Client: A glutamine on a loop of my target, a bacterial integron gene cassette protein, hydrogen bonds to the nanobody's framework, outside the usual binding loops.

The target sequence is: MEQYISVYTRQQAIEDGFLVAINSLSSKLDGLAKEHYKHPICFTSALWTVVDKAVKNEKWLNDLEGVIHDILWMSRAYKTHLSPSAVHFTVIITGAGRKRNHILELHVHGGDQGEPVITIGYPEDF

The starting nanobody is: DVQLVESGGGLVQAGGSLRLSCAASGFTFSEYNMYWGRQAPGKGREWVSFIGWKEDDIAYASSVKGRFTISRDNAKNTLYLQMNNLKPEDTALYYCAKEDTFTSGGDYSSWGQGTQVTVSS

Folding the sequences together gives this model.
């Protein structure tokens, strides 16, 4: 796989909507994210669509902070390693369709400034 | 125990070049993402460059892009930073770091002691 760091950046992916920067959504979400990982966290657009749907579903008592907390907690507490820098885990997300169990991956990789960054998404997003 | 030993620093005139090395031991080097970082006197640490364990994920700070090249030799358990066209603002203690996100509960990288690079104008 070719690396496109000099042509297409993580910041451009955020601006284009392919990634959602959790730490940048609010100071409260930045604090929540930093409680789990010191590296900046993005969700893929596919994962964000599920999170947003779950939070907007009036039949369920989901709030954005709670859904994000559950994702981050499960990535630490009940992970299985794919590699030294990547894990997979399962989290329950209600209100985003019939499927409640979501198998996700967390990858640590290089950001635009050579810093460690985290991307969380579905296996097919990687 | 993880050990990271940097070398290759020194005094160099602006426009010059240096090659830093980081000798790694105490872990399976080829399985880990690795970083270079630096800290100038009186300033906080900043990241400089990243290289993935498969060598296909390479990134640089914008201030060094095009001038610095990160590489690794998994057979020698060694991380490298080739620094070209050095500037006085590159003066710093340079250190390598091992990815520890999942071994330290998401918080830390293991760090070397560093090697001093001083660029005179």
């Amino acid at each position: 796989m070719e690396q496109y760091i000099s042509v297409y950046t993580r910041q451009q992916a955020i601006e284009d909507g392919f990634l959602v920067a959790i730490n940048s959504l609010s100071s409260k979400l930045d604090g929540l994210a930093k409680e789990h990982y010191k590296h900046p966290i993005c969700f893929t657009s596919a994962l964000w669509t599920v999170v947003d749907k779950a939070v907007k579903n009036e039949k369920w008592l989901n709030d954005l902070e709670g859904v994000i907390h559950d994702i981050l907690w499960m990535s630490r507490a009940y992970k299985t390693h794919l590699s030294p820098s990547a894990v997979h885990f399962t989290v329950i997300i209600t209100g985003a369709g019939r499927k409640r169990n979501h198998i996700l991956e967390l990858h640590v990789h290089g950001g635009d400034q050579g810093e460690p960054v985290i991307t969380i998404g579905y296996p097919e997003d990687f | 125990d993880v050990q990271l030993v940097e070398s290759g620093g020194g005094l160099v005139q602006a426009g010059g070049s240096l090659r830093l090395s980081c000798a790694a031991s105490g872990f399976t080097f080829s399985e880990y993402n690795m970083y270079w970082g630096r800290q100038a006197p009186g300033k906080g640490r900043e990241w400089v460059s990243f290289i993935g364990w498969k060598e296909d994920d390479i990134a640089y700070a914008s201030s060094v892009k095009g001038r610095f090249t990160i590489s690794r030799d998994n057979a020698k358990n060694t991380l490298y930073l080739q620094m070209n066209n050095l500037k006085p603002e590159d003066t710093a203690l340079y250190y390598c770091a091992k990815e520890d996100t999942f071994t330290s509960g998401g918080d830390y990288s293991s760090w070397g002691q560093g090697t001093q690079v001083t660029v005179s104008s």

How do they fit together?

Consultant: Every complex here is a model, and every outcome is predicted, not measured. Numbering runs sequentially along each chain, with no antibody scheme. Your glutamine, Gln113, meets binder Ala61 and Ser62. CDR2 lies against the target strand carrying His109 and Gly110, while CDR3 reaches the loop from Tyr37 to His39 and a patch around Val87.

Client: What does E31Y+N33H+D57T do?

Consultant: Predicted binding is greatly reduced. In the parent sequence, binder Asp57 rests against target His109 and hydrogen bonds to the Gly110 backbone, while Glu31 and Asn33 only graze the target. Threonine may lose that bond, but the variant has no reliable placement, and the mutations cannot be separated.

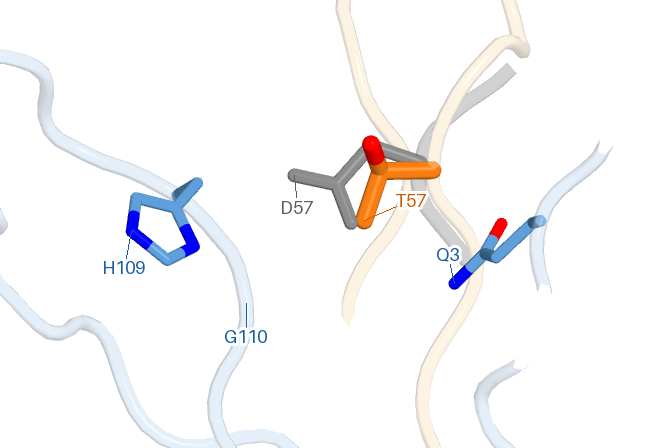
D57T is laid onto the parent's pose near target Gln3, His109 and Gly110, with the old side chain gray, the new one orange and target residues blue. The close-ups each come from a single predicted structure, whose polar contacts are dashed; the discussion ignores those that don't recur across predictions.

Client: And E99W+F102T?

Consultant: It is predicted to diminish binding sharply. Binder Glu99 originally touches target Val108, and Phe102 nestles among residues including His81, Val87 and Leu106. No dependable complex emerges; crowding by tryptophan or lost nonpolar contact could be responsible.

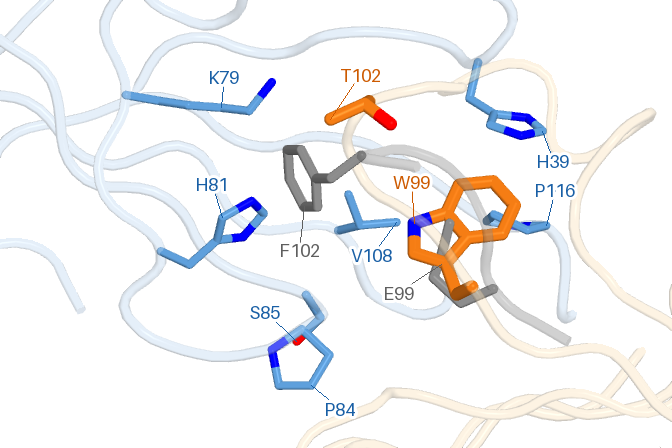
E99W and F102T are shown with target residues including His39, His81 and Val108.

Client: What about N33S+D56S?

Consultant: Affinity is expected to be much reduced. Binder Asn33 only brushes target Ser85 and Val108, and Asp56 hardly reaches Gln3. Those light contacts don't explain why the variant cannot be placed with confidence.

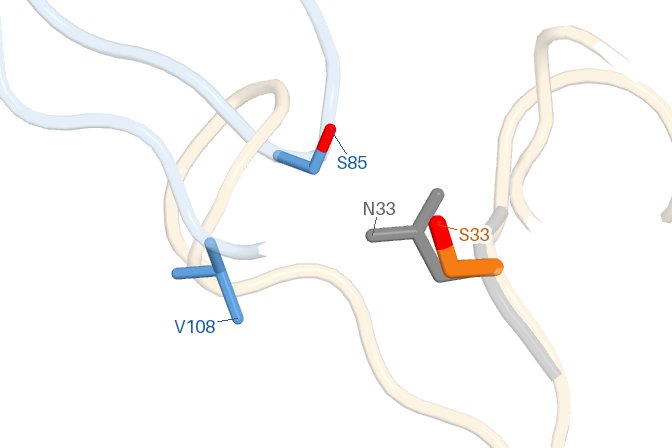
N33S is overlaid on the parent's pose beside target Ser85 and Val108.

Client: How does E99D fare?

Consultant: Predicted binding is improved, and this becomes the parent sequence. Glutamate presses against target Val108, whereas aspartate only skims it and His39. Binder Thr101 gains packing against His39, while Asp107 loses its packing against Lys38. The shorter acid may let CDR3 settle more comfortably with the same charge.

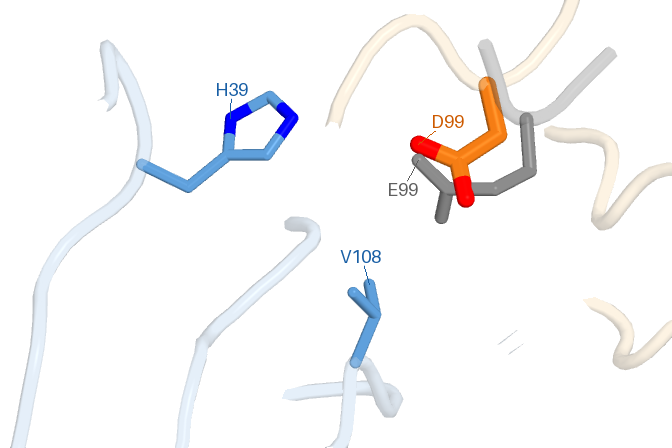
E99D is shown with target His39 and Val108.

Client: What happens with Y108N?

Consultant: Predicted binding is essentially unchanged, so the parent sequence stays. The binder's tyrosine scarcely touches target Lys38, and asparagine makes no lasting contact, suggesting that the ring contributes little here.

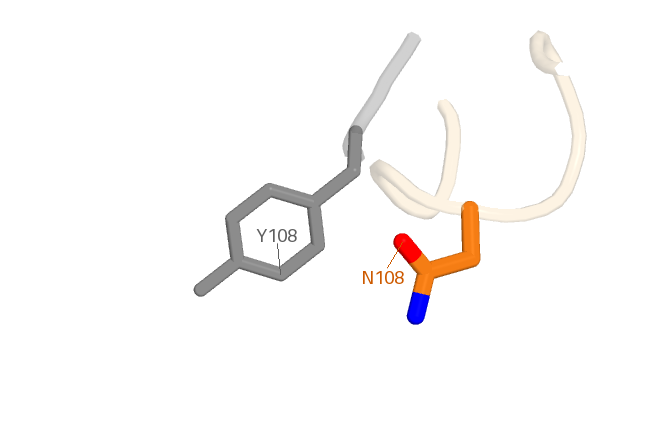
Y108N is shown with the old binder laid onto the new pose and no target residue close enough to draw.

Client: And W53I+D100Y+D107Q?

Consultant: That is expected to reduce affinity greatly. In the parent sequence, binder Trp53 lies against target Ser83 and Pro84 and hydrogen bonds to Ser85; Asp100 has no stable contact, and Asp107 grazes Lys38. Isoleucine lacks tryptophan's broad ring and side-chain donor, which may matter, but the variant has no trustworthy pose to inspect.

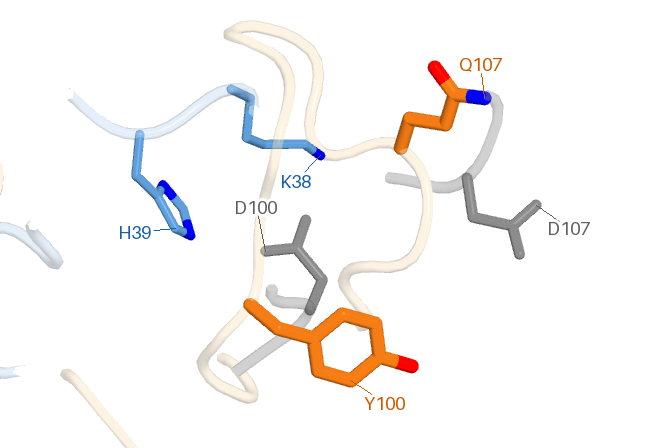
D100Y and D107Q are overlaid on the parent's pose near target Lys38 and His39.

Client: What does N33Y+D57L give?

Consultant: Predicted binding is strongly reduced, with no convincing placement. Leucine's side chain cannot reproduce the bond from binder Asp57 to target Gly110, and tyrosine may be too bulky where Asn33 brushes Ser85 and Val108.

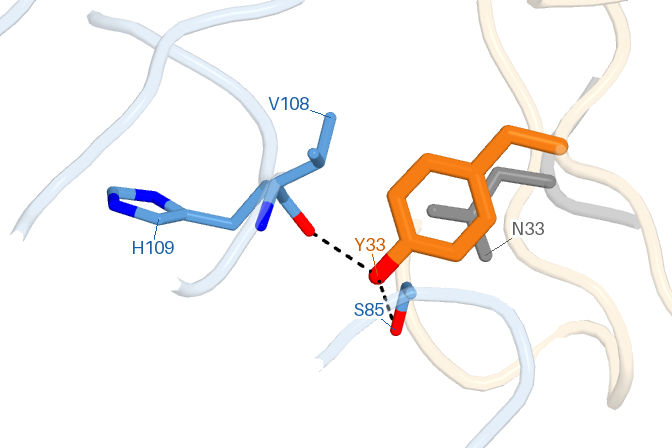
N33Y is shown with target Ser85, Val108 and His109.

Client: How about D57E?

Consultant: It is predicted to diminish binding. Glutamate still lies against target His109 but loses the hydrogen bond to the Gly110 backbone. Since the charge is the same, the extra methylene probably carries the carboxylate out of position.

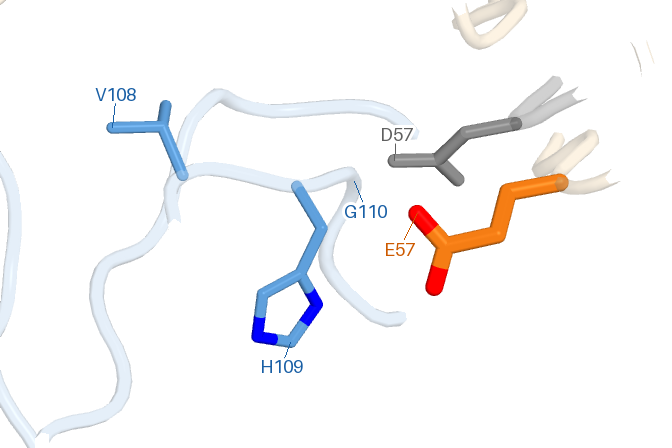
D57E is shown beside target Val108, His109 and Gly110.

Client: And D57I+F102I?

Consultant: Expected affinity is greatly reduced, and the pose is uncertain. The binder gives up the carboxylate that bonds to target Gly110 and the ring that spans the patch around Val87. Given D57E, the first loss is a plausible cause, though neither mutation is isolated.

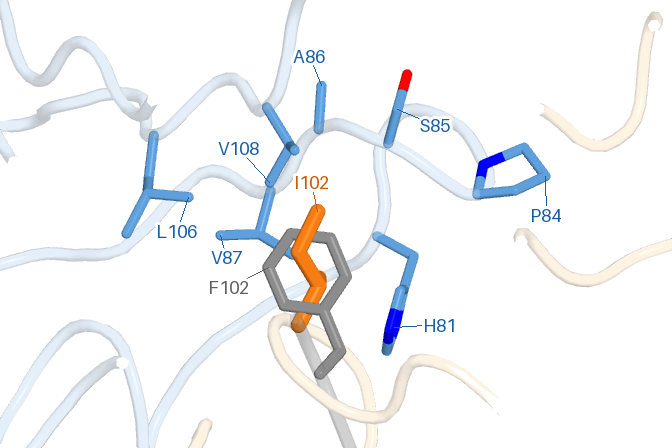
F102I is shown among target residues including His81, Val87 and Leu106.

Client: What about W53K+D57I+D100F?

Consultant: This variant is predicted to diminish binding severely, and it finds no reliable position. Flexible lysine replaces the ring against target Ser83 and Pro84, isoleucine removes the partner for Gly110, and phenylalanine adds bulk where there is no steady contact. Any of these could contribute.

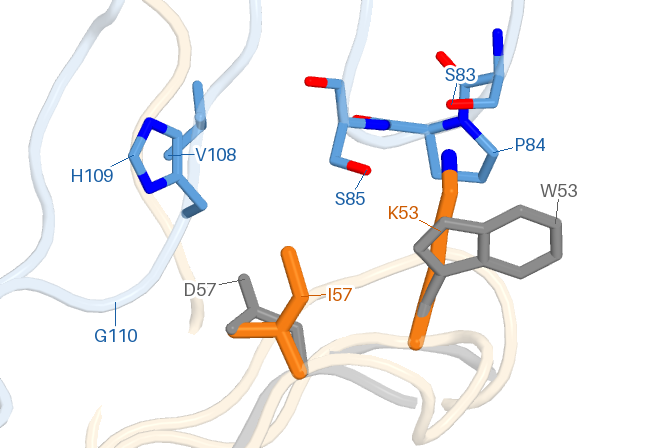
W53K and D57I are laid onto the parent's pose near target Ser83, Pro84, His109 and Gly110.

Client: And W53Y+D57I+F102I?

Consultant: Again predicted binding is far reduced, without a credible complex. Tyrosine keeps an aromatic ring at the position facing target Pro84, but D57I+F102I already fares poorly, so this says little about tyrosine itself.

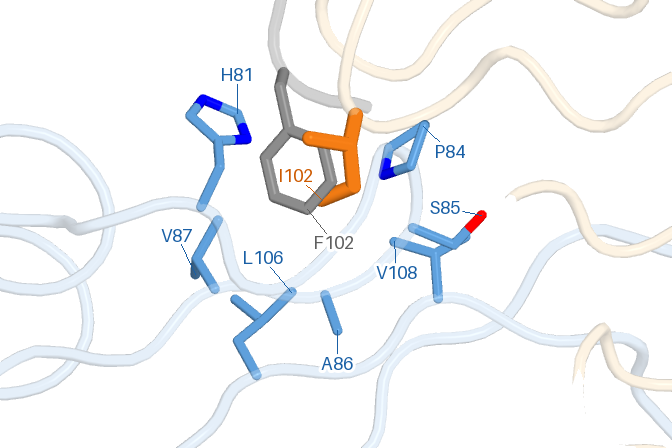
F102I is shown with target residues including Ser85, Val87 and Val108.

Client: What does Y35I+T103S+Y108N do?

Consultant: It is expected to enhance affinity, and all three mutations enter the parent sequence. Binder Ile35 sits against target Pro116 as tyrosine does, Ser103 and Asn108 make no lasting contact, and Glu31 loses packing against Pro84. The contacts don't explain the gain. An aliphatic side chain may suit the proline better, but no variant isolates that change.

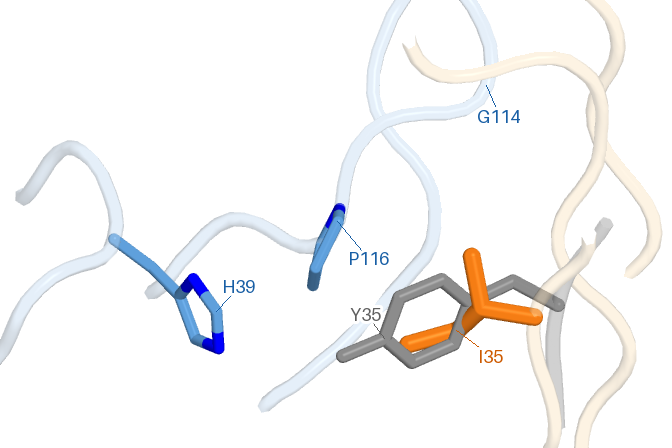
Y35I is shown with target His39, Gly114 and Pro116.

Client: How does F102V compare?

Consultant: Predicted binding is about the same, and the parent sequence keeps phenylalanine. Valine retains target His81, Ser85 and Val87 but gives up Lys79, Ala86, Leu106 and Val108. The parent's hydrogen bond from binder Asn33 to target Ser85 also goes, as does its salt bridge from Asp100 to target Lys38. Apparently a smaller nonpolar group suffices, so the earlier combinations cannot simply be blamed on losing this ring.

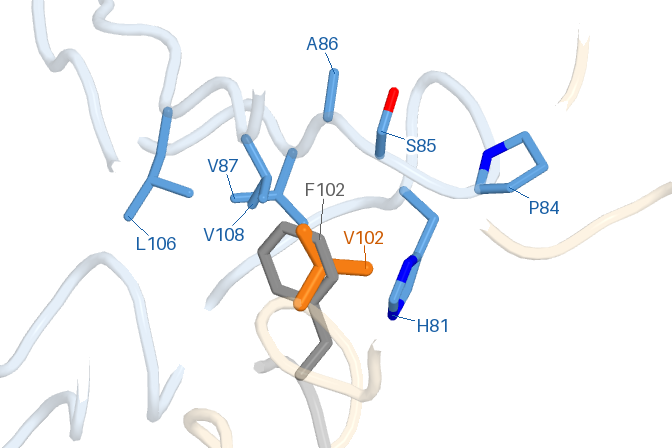
F102V is shown among target residues including His81, Ser85 and Val87.

Client: And F102H?

Consultant: Predicted binding is drastically reduced. Histidine holds none of phenylalanine's contacts, and the nanobody shifts. Binder Ala61 loses its backbone bond to target Gln113, Asp100 its salt bridge to Lys38, and Thr101 its packing against His39. Since valine is tolerated, polarity seems a likelier problem than size on this partly hydrophobic patch.

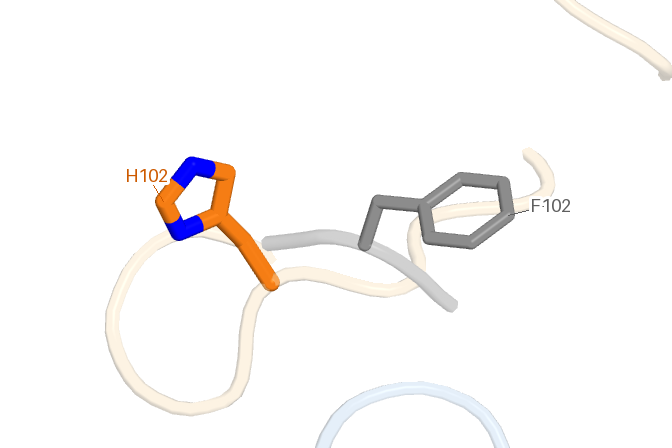
F102H is shown with the old binder laid onto the new pose and no target residue near enough to draw.

Client: What about I35L+S109L?

Consultant: The pair is predicted to boost binding and joins the parent sequence. Binder Leu35 keeps the contact with target Pro116, while Leu109 reaches His39, where serine has no steady contact. Binder Asp99 now hydrogen bonds to His39, and Asn108 lies against Tyr37 and bonds to the Lys38 backbone. The Asn33 bond and Asp100 salt bridge are lost. A closer fit around that target loop may outweigh them, though neither leucine can take sole credit.

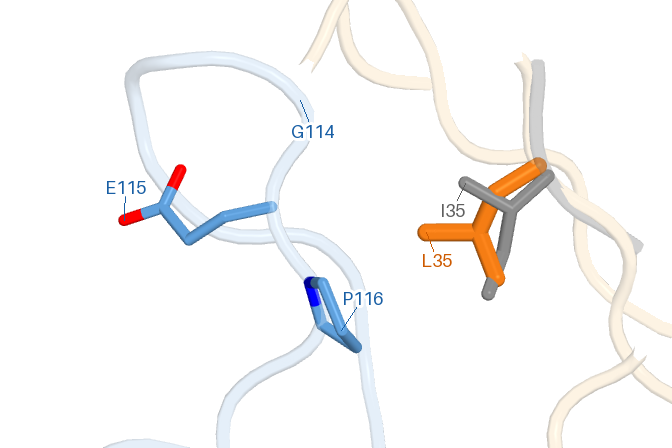
I35L is shown with target Gly114, Glu115 and Pro116.

Client: Which design comes out best overall?

Consultant: The one carrying Y35L+E99D+T103S+Y108N+S109L. Its predicted binding is greatly improved over the start, and its interface is modelled with confidence.

Its sequence is: DVQLVESGGGLVQAGGSLRLSCAASGFTFSEYNMLWGRQAPGKGREWVSFIGWKEDDIAYASSVKGRFTISRDNAKNTLYLQMNNLKPEDTALYYCAKDDTFSSGGDNLSWGQGTQVTVSS

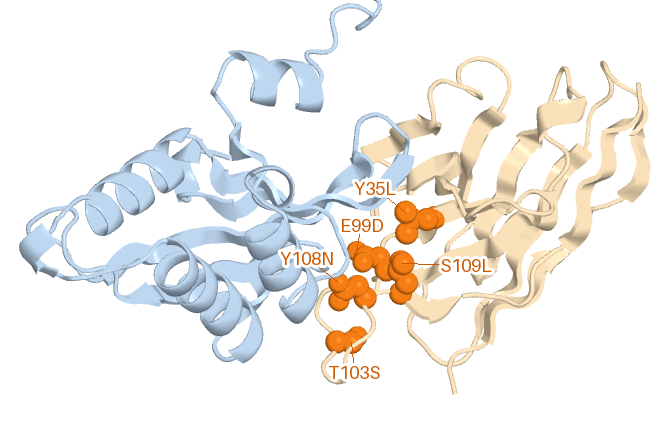
The whole final complex shows the target in pale blue and the binder in pale orange, with side chains that differ from the start as orange spheres.

Client: So what does this target want from a binder?

Consultant: The predictions favor aspartate at binder position 57, bonding to the target's Gly110 backbone, and a nonpolar side chain at 102, either phenylalanine or valine. Around target His39 they favor the short Asp99, accompanied in the best design by Thr101, Asn108 and Leu109. That design also covers target Pro116 with hydrophobic Leu35, Trp47 and Phe50, sets Trp53 against Pro84, and keeps the framework bonds to Gln113, although these features are not assessed individually.

The predictions argue against lengthening Asp57 or putting histidine at 102. Replacing Asn33 or Trp53, or removing the acid at 57, also looks risky, though that evidence comes only from combined mutations.